Client: The target is a histidine phosphatase from Schaalia, possibly just one domain of it: MAARIGSADIAVHSAARRTTQTFERVRARLAVGQHWADKGLYYADTEDVIALARAFDPGAASALIVGHEPTMSATGHYLAREGDRNLIGWGIPTATAIVLAFDGPWEGLGEEGCRVRDILLNDPAL

The starting binder is a nanobody, numbered sequentially along its chain: DVQLQASGGGSVQAGGSLRLSCVASQNTIKNYVLGWYRQVPGSQRERVALIIFSNINYAGSVEGRFTISRDNAKNSIYLQMNNLKPEDSAVYYCRADKRYIYWGQGTQVTVSS

Where do they meet?

Consultant: The site combines helical target residues, including L41, E47, D48, A51, L52 and R54, with W36 and A37 on a strand and loop residues such as D38 and D45. The nanobody meets it mainly through CDR2 and CDR3. Nothing here has been made or tested, so every structure and outcome is a computed prediction. Each variant is compared with the working design, the best one so far.

Client: The binder's S54, in CDR2, only grazes the target's D38, K39 and G40. How does S54P affect the bound state?

Consultant: It is predicted to be greatly destabilised, with no reliable pose. Proline removes both the hydroxyl and the backbone NH and restricts the loop, which may spoil its approach to the target.

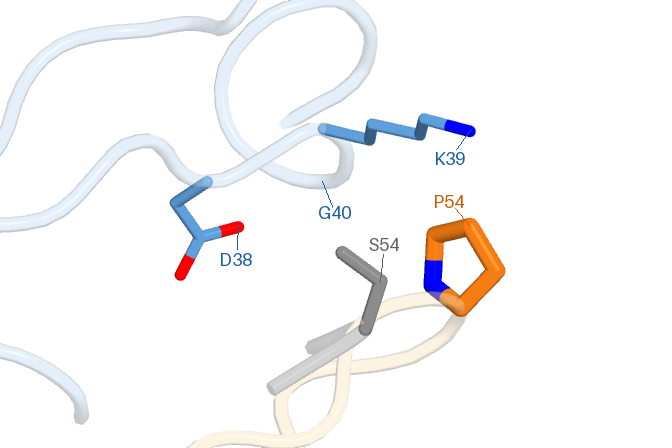
S54P beside target D38, K39 and G40, with the old side chain gray, the new one orange and target residues blue. In every panel, a dashed line is a polar contact in that particular model; a bond that most other predictions lack is treated as absent in the text.

Client: T28, in the binder's CDR1, has no lasting contact with the target. What does T28D do to binding strength?

Consultant: Predicted strength is essentially unaffected. Aspartate finds no partner either, so the added charge probably faces solvent. We keep the starting design.

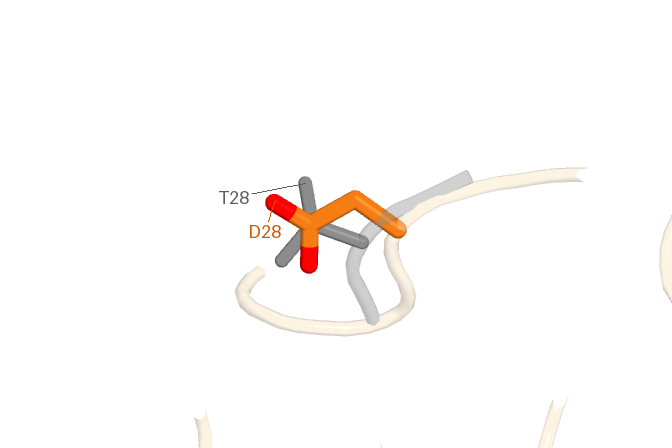
T28D, with no target residue near enough to draw.

Client: In CDR3, the binder's D97 rests against target A51 and forms a salt bridge with target R54. Would binding suffer with D97Q?

Consultant: Yes, it is predicted to suffer badly, and no convincing pose emerges. Glutamine is neutral and longer, so it gives up the salt bridge and may also fit poorly beside A51.

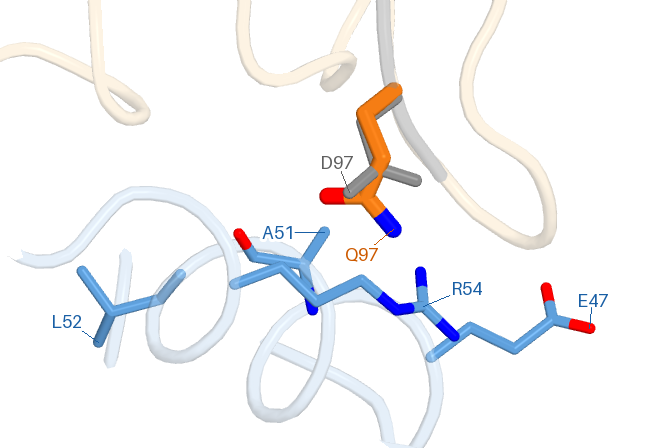
D97Q laid onto the working design's pose, near target E47, A51, L52 and R54.

Client: The binder's R95, also in CDR3, just brushes target R54, A55 and E107. What becomes of the bound state with R95E?

Consultant: It is strongly destabilised in the prediction, leaving the pose uncertain. Such faint contacts hardly explain that. The reversed charge might repel E107 or disturb CDR3 beside the binder's own D97.

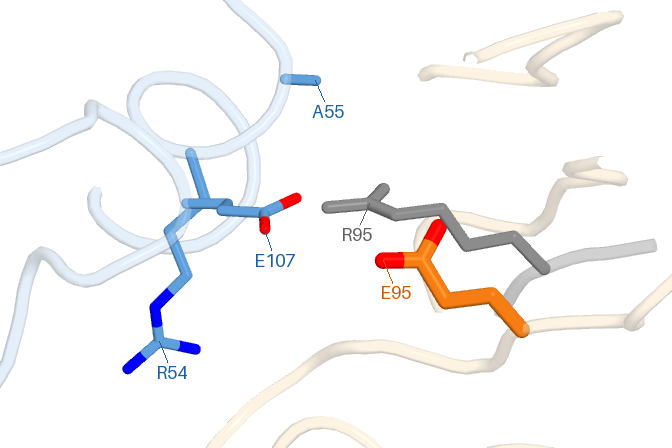
R95E with target R54, A55 and E107.

Client: The binder's I52, in CDR2, packs against the target's L52. What is the effect of I52W on binding strength?

Consultant: Predicted strength falls sharply, and the binder has no dependable placement. Tryptophan is still hydrophobic, but its double ring is probably too bulky for this space.

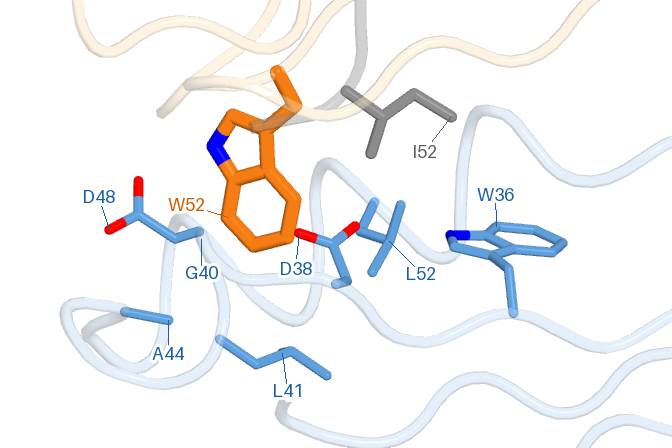
I52W among target W36, D38, L41, D48 and L52.

Client: Next door, the binder's F53 lies against target D38, G40, L41, D48 and L52. Would F53L harm binding?

Consultant: No, binding is predicted to improve. Leucine keeps those contacts except for target L52. A smaller hydrophobic side chain may let CDR2 settle closer, which fits the hydrogen bonds that the binder's S54 now makes. F53L enters the working design.

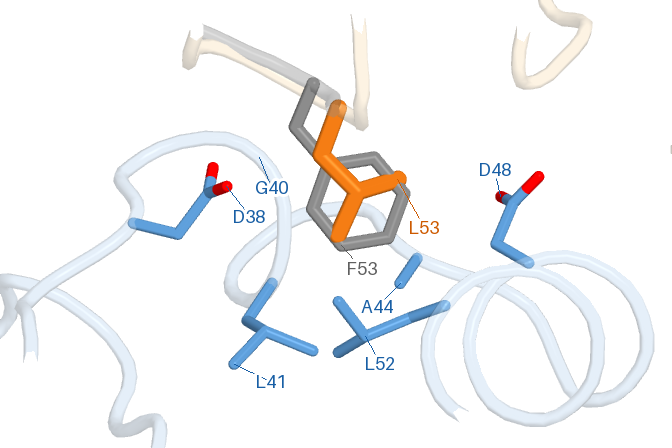
F53L among target D38, G40, L41, D48 and L52.

Client: N55, in the binder's CDR2, packs against target W36 and hydrogen bonds to D38 and the backbone of A37. How would you characterise the bound state with N55T?

Consultant: As about unaltered in the prediction. Threonine preserves those interactions and adds a backbone hydrogen bond to D38, with no clear benefit. It seems an adequate substitute, but N55 stays.

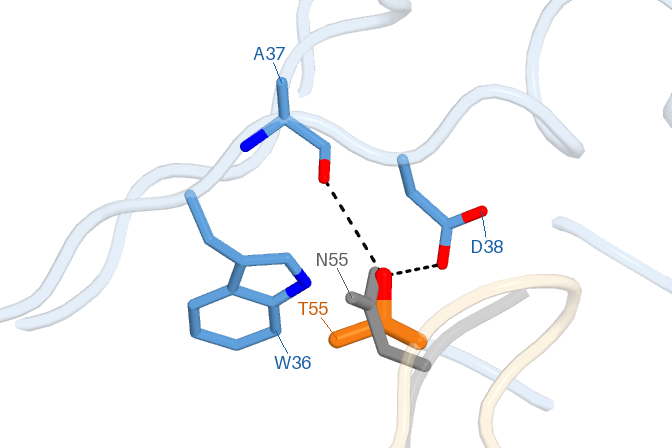
N55T beside target W36, A37 and D38.

Client: Back to the binder's D97, which touches target A51 and pairs with R54. How does binding strength respond to D97Y?

Consultant: It is expected to decrease steeply, with no trustworthy pose. Tyrosine cannot supply the negative charge, and its ring likely crowds the target helix.

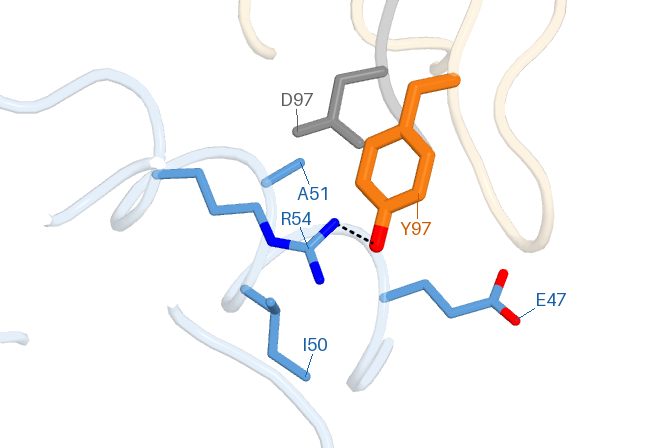
D97Y near target E47, I50, A51 and R54.

Client: In the working design, the binder's S54 hydrogen bonds to target D38 through both backbone and side chain, and to the backbone of K39. Would binding suffer with S54D?

Consultant: Yes, the prediction is for weaker binding. Only the backbone bond to D38 survives. Aspartate cannot donate a hydrogen bond as the serine hydroxyl does, and its charge probably repels D38.

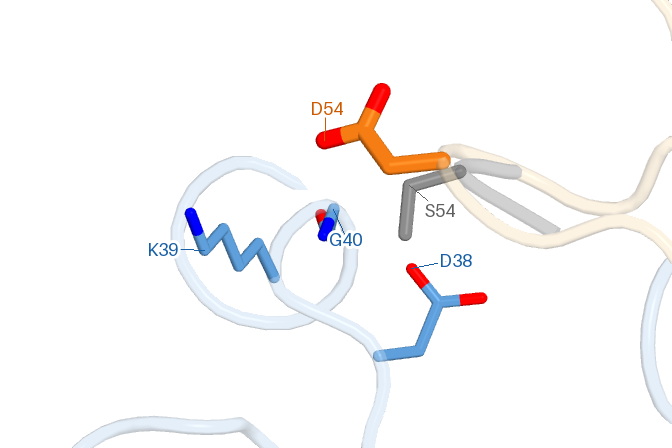
S54D beside target D38, K39 and G40.

Client: What does S54V, replacing that same hydrogen-bonding serine, do to the bound state?

Consultant: The modelled complex is severely destabilised. Valine merely skims target D38, K39 and G40, without the hydrogen bonds. The binder's L53 also loses target D48, although its L50 gains contact with A55. All the replacements here suggest a need for a small, unbranched hydrogen-bond donor, so serine stays.

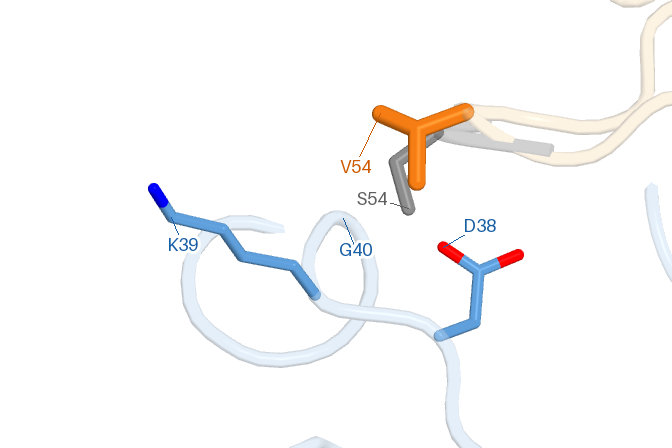
S54V beside target D38, K39 and G40.

Client: The binder's N57, in CDR2, makes no consistent target contact. What is the impact of N57Q on binding strength?

Consultant: Predicted strength increases. Glutamine packs against target W36, presumably thanks to its extra methylene. The binder's framework residue R47 also gains a hydrogen bond to the backbone of target A55 and contact with D57, so the benefit may be partly indirect. N57Q joins F53L in the working design.

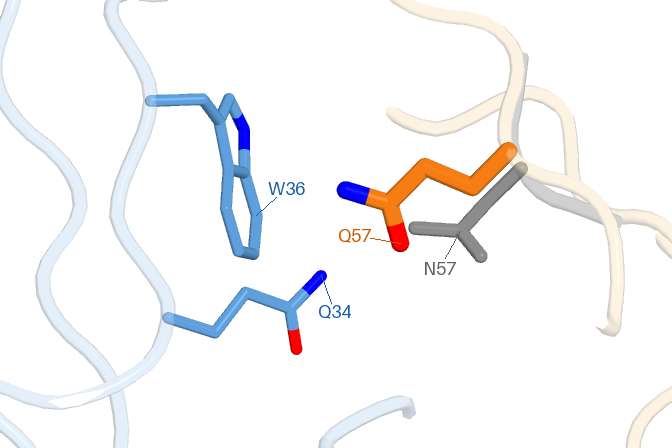
N57Q near target Q34 and W36.

Client: The binder's L53 sits against target D38, G40, L41 and D48. Would L53N hurt binding?

Consultant: Yes, heavily, according to the prediction. Asparagine hydrogen bonds to D38 and still touches G40, but leaves L41 and D48. The binder's S54 loses its hydrogen bonds too, and a new backbone bond from its K98 to target R54 does not compensate. Hydrophobic packing here probably holds CDR2 in register.

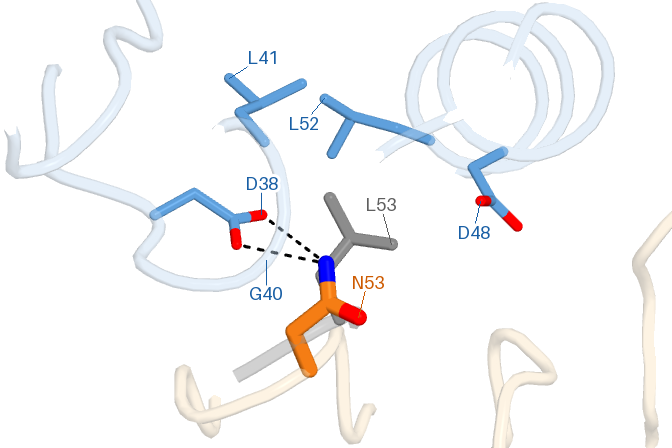
L53N among target D38, G40, L41, D48 and L52.

Client: K98, in the binder's CDR3, forms salt bridges with target D45 and D48 and lies against E47. How does the bound state fare with K98L?

Consultant: It is predicted to be destabilised. Leucine holds no contact with the target, probably because an uncharged side chain offers this acidic patch little. The binder's L53 picks up target L52, while its R47 loses D57. We retain lysine.

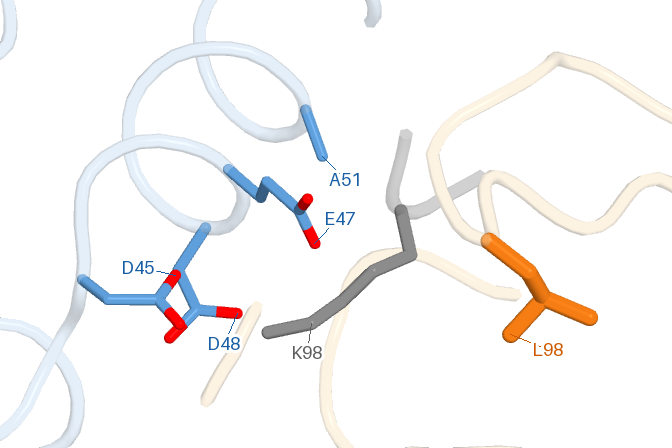
K98L near target D45, E47, D48 and A51.

Client: And D97E, at the binder position that meets target A51 and R54? What happens to binding strength?

Consultant: It drops drastically in the prediction, and the pose cannot be assigned with confidence. Glutamate keeps the charge, so charge alone is insufficient. With glutamine and tyrosine faring similarly, the likely requirement is aspartate's short reach.

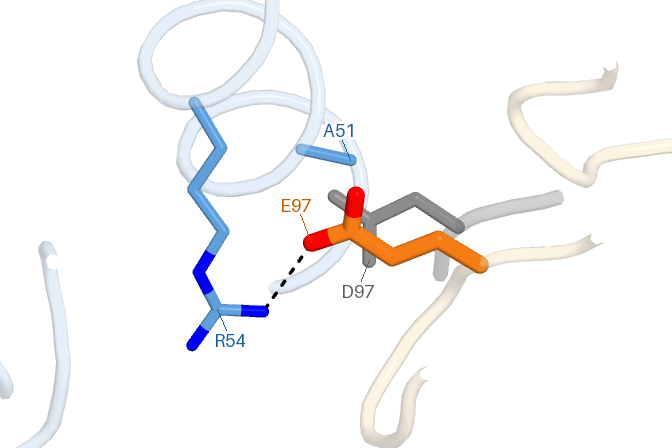
D97E beside target A51 and R54.

Client: The binder's L50, in CDR2, has only a glancing contact with target A55. Would binding suffer with L50G?

Consultant: No, it is expected to hold about steady. Glycine makes no stable contact, and other binder residues adjust. I52 reaches target A55, L53 reaches target L52, and R95 forms a salt bridge with E107, while R47 loses D57 and Q57 loses W36. These shifts may cancel out. The working design keeps L50.

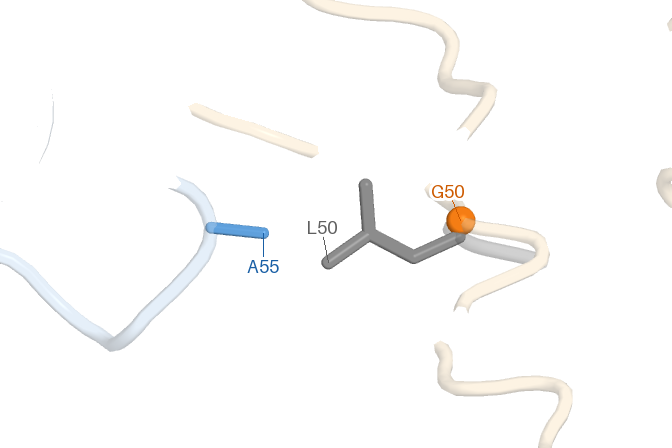
L50G near target A55.

Client: Returning to the binder's N55, with its packing against target W36 and hydrogen bonds to A37 and D38, how does N55Y affect the bound state?

Consultant: Its predicted stability barely changes. Tyrosine trades the hydrogen bonds for packing against W36 and D38. The binder's I52 also gains target W36, its L53 gains target L52, and its K98 makes a backbone bond to R54. The position seems open enough for quite different side chains, and we leave it as asparagine.

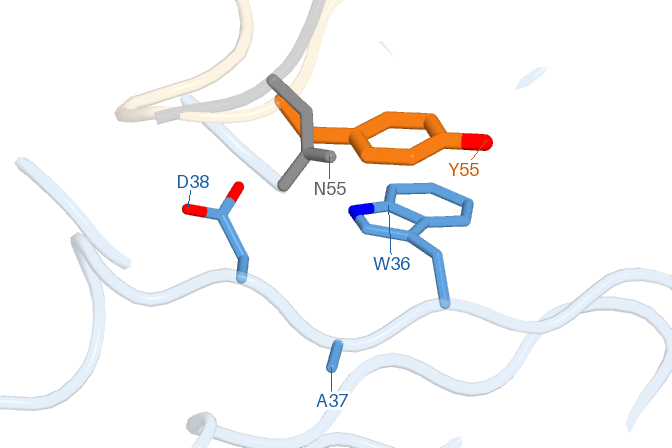
N55Y beside target W36, A37 and D38.

Client: The binder's I52 still packs against the target's L52. What does I52L do to binding strength?

Consultant: Predicted strength increases, and the replacement is carried forward. Leucine touches both W36 and L52 of the target. The binder's L53 swaps packing against D38 for a backbone hydrogen bond to it and gains target L52. Its K98 adds a backbone bond to R54, while its N55 loses a side-chain bond to D38. Leucine branches farther from the backbone than isoleucine, which probably improves the fit without tryptophan's bulk.

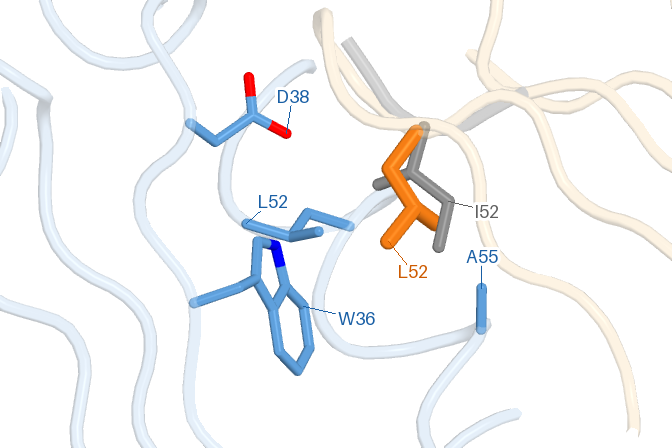
I52L among target W36, D38, L52 and A55.

Client: Which design is best overall?

Consultant: The one combining F53L, N57Q and I52L, all in CDR2. It is predicted to bind far better than the starting design, although confidence in its modelled interface is only moderate.

Its sequence is: DVQLQASGGGSVQAGGSLRLSCVASQNTIKNYVLGWYRQVPGSQRERVALILLSNIQYAGSVEGRFTISRDNAKNSIYLQMNNLKPEDSAVYYCRADKRYIYWGQGTQVTVSS

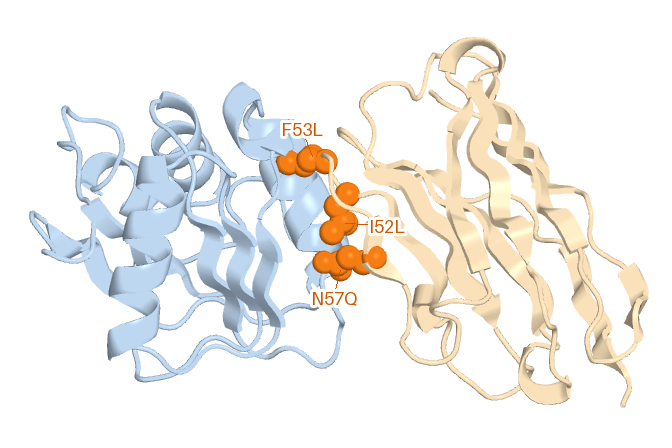
The whole final complex, with the target pale blue, the binder pale orange and the side chains that differ from the start as orange spheres.

Client: What does this target want from a binder?

Consultant: The predictions favor medium-sized hydrophobic side chains in CDR2, with leucine at binder position 52 spanning target W36 and L52, and leucine at 53 covering G40, L41, D48 and L52. They favor serine at binder position 54, bonding to target D38 and the backbone of K39 and G40, and glutamine at 57, long enough to reach W36.

In CDR3, they favor closely matched charges: a short aspartate at 97 against target R54, lysine at 98 against D45 and D48, and arginine rather than glutamate at 95. The binder's R47 and R99 form salt bridges with target D57 and E47 respectively, and its V33 and I101 add packing, though none of these four is varied.

Binder positions 28, 50 and 55 appear tolerant of the replacements tried. The predictions argue against a bulky ring at 52, a small polar residue at 53, giving up the hydroxyl at 54, lengthening the side chain at 97, and removing the positive charge at 98.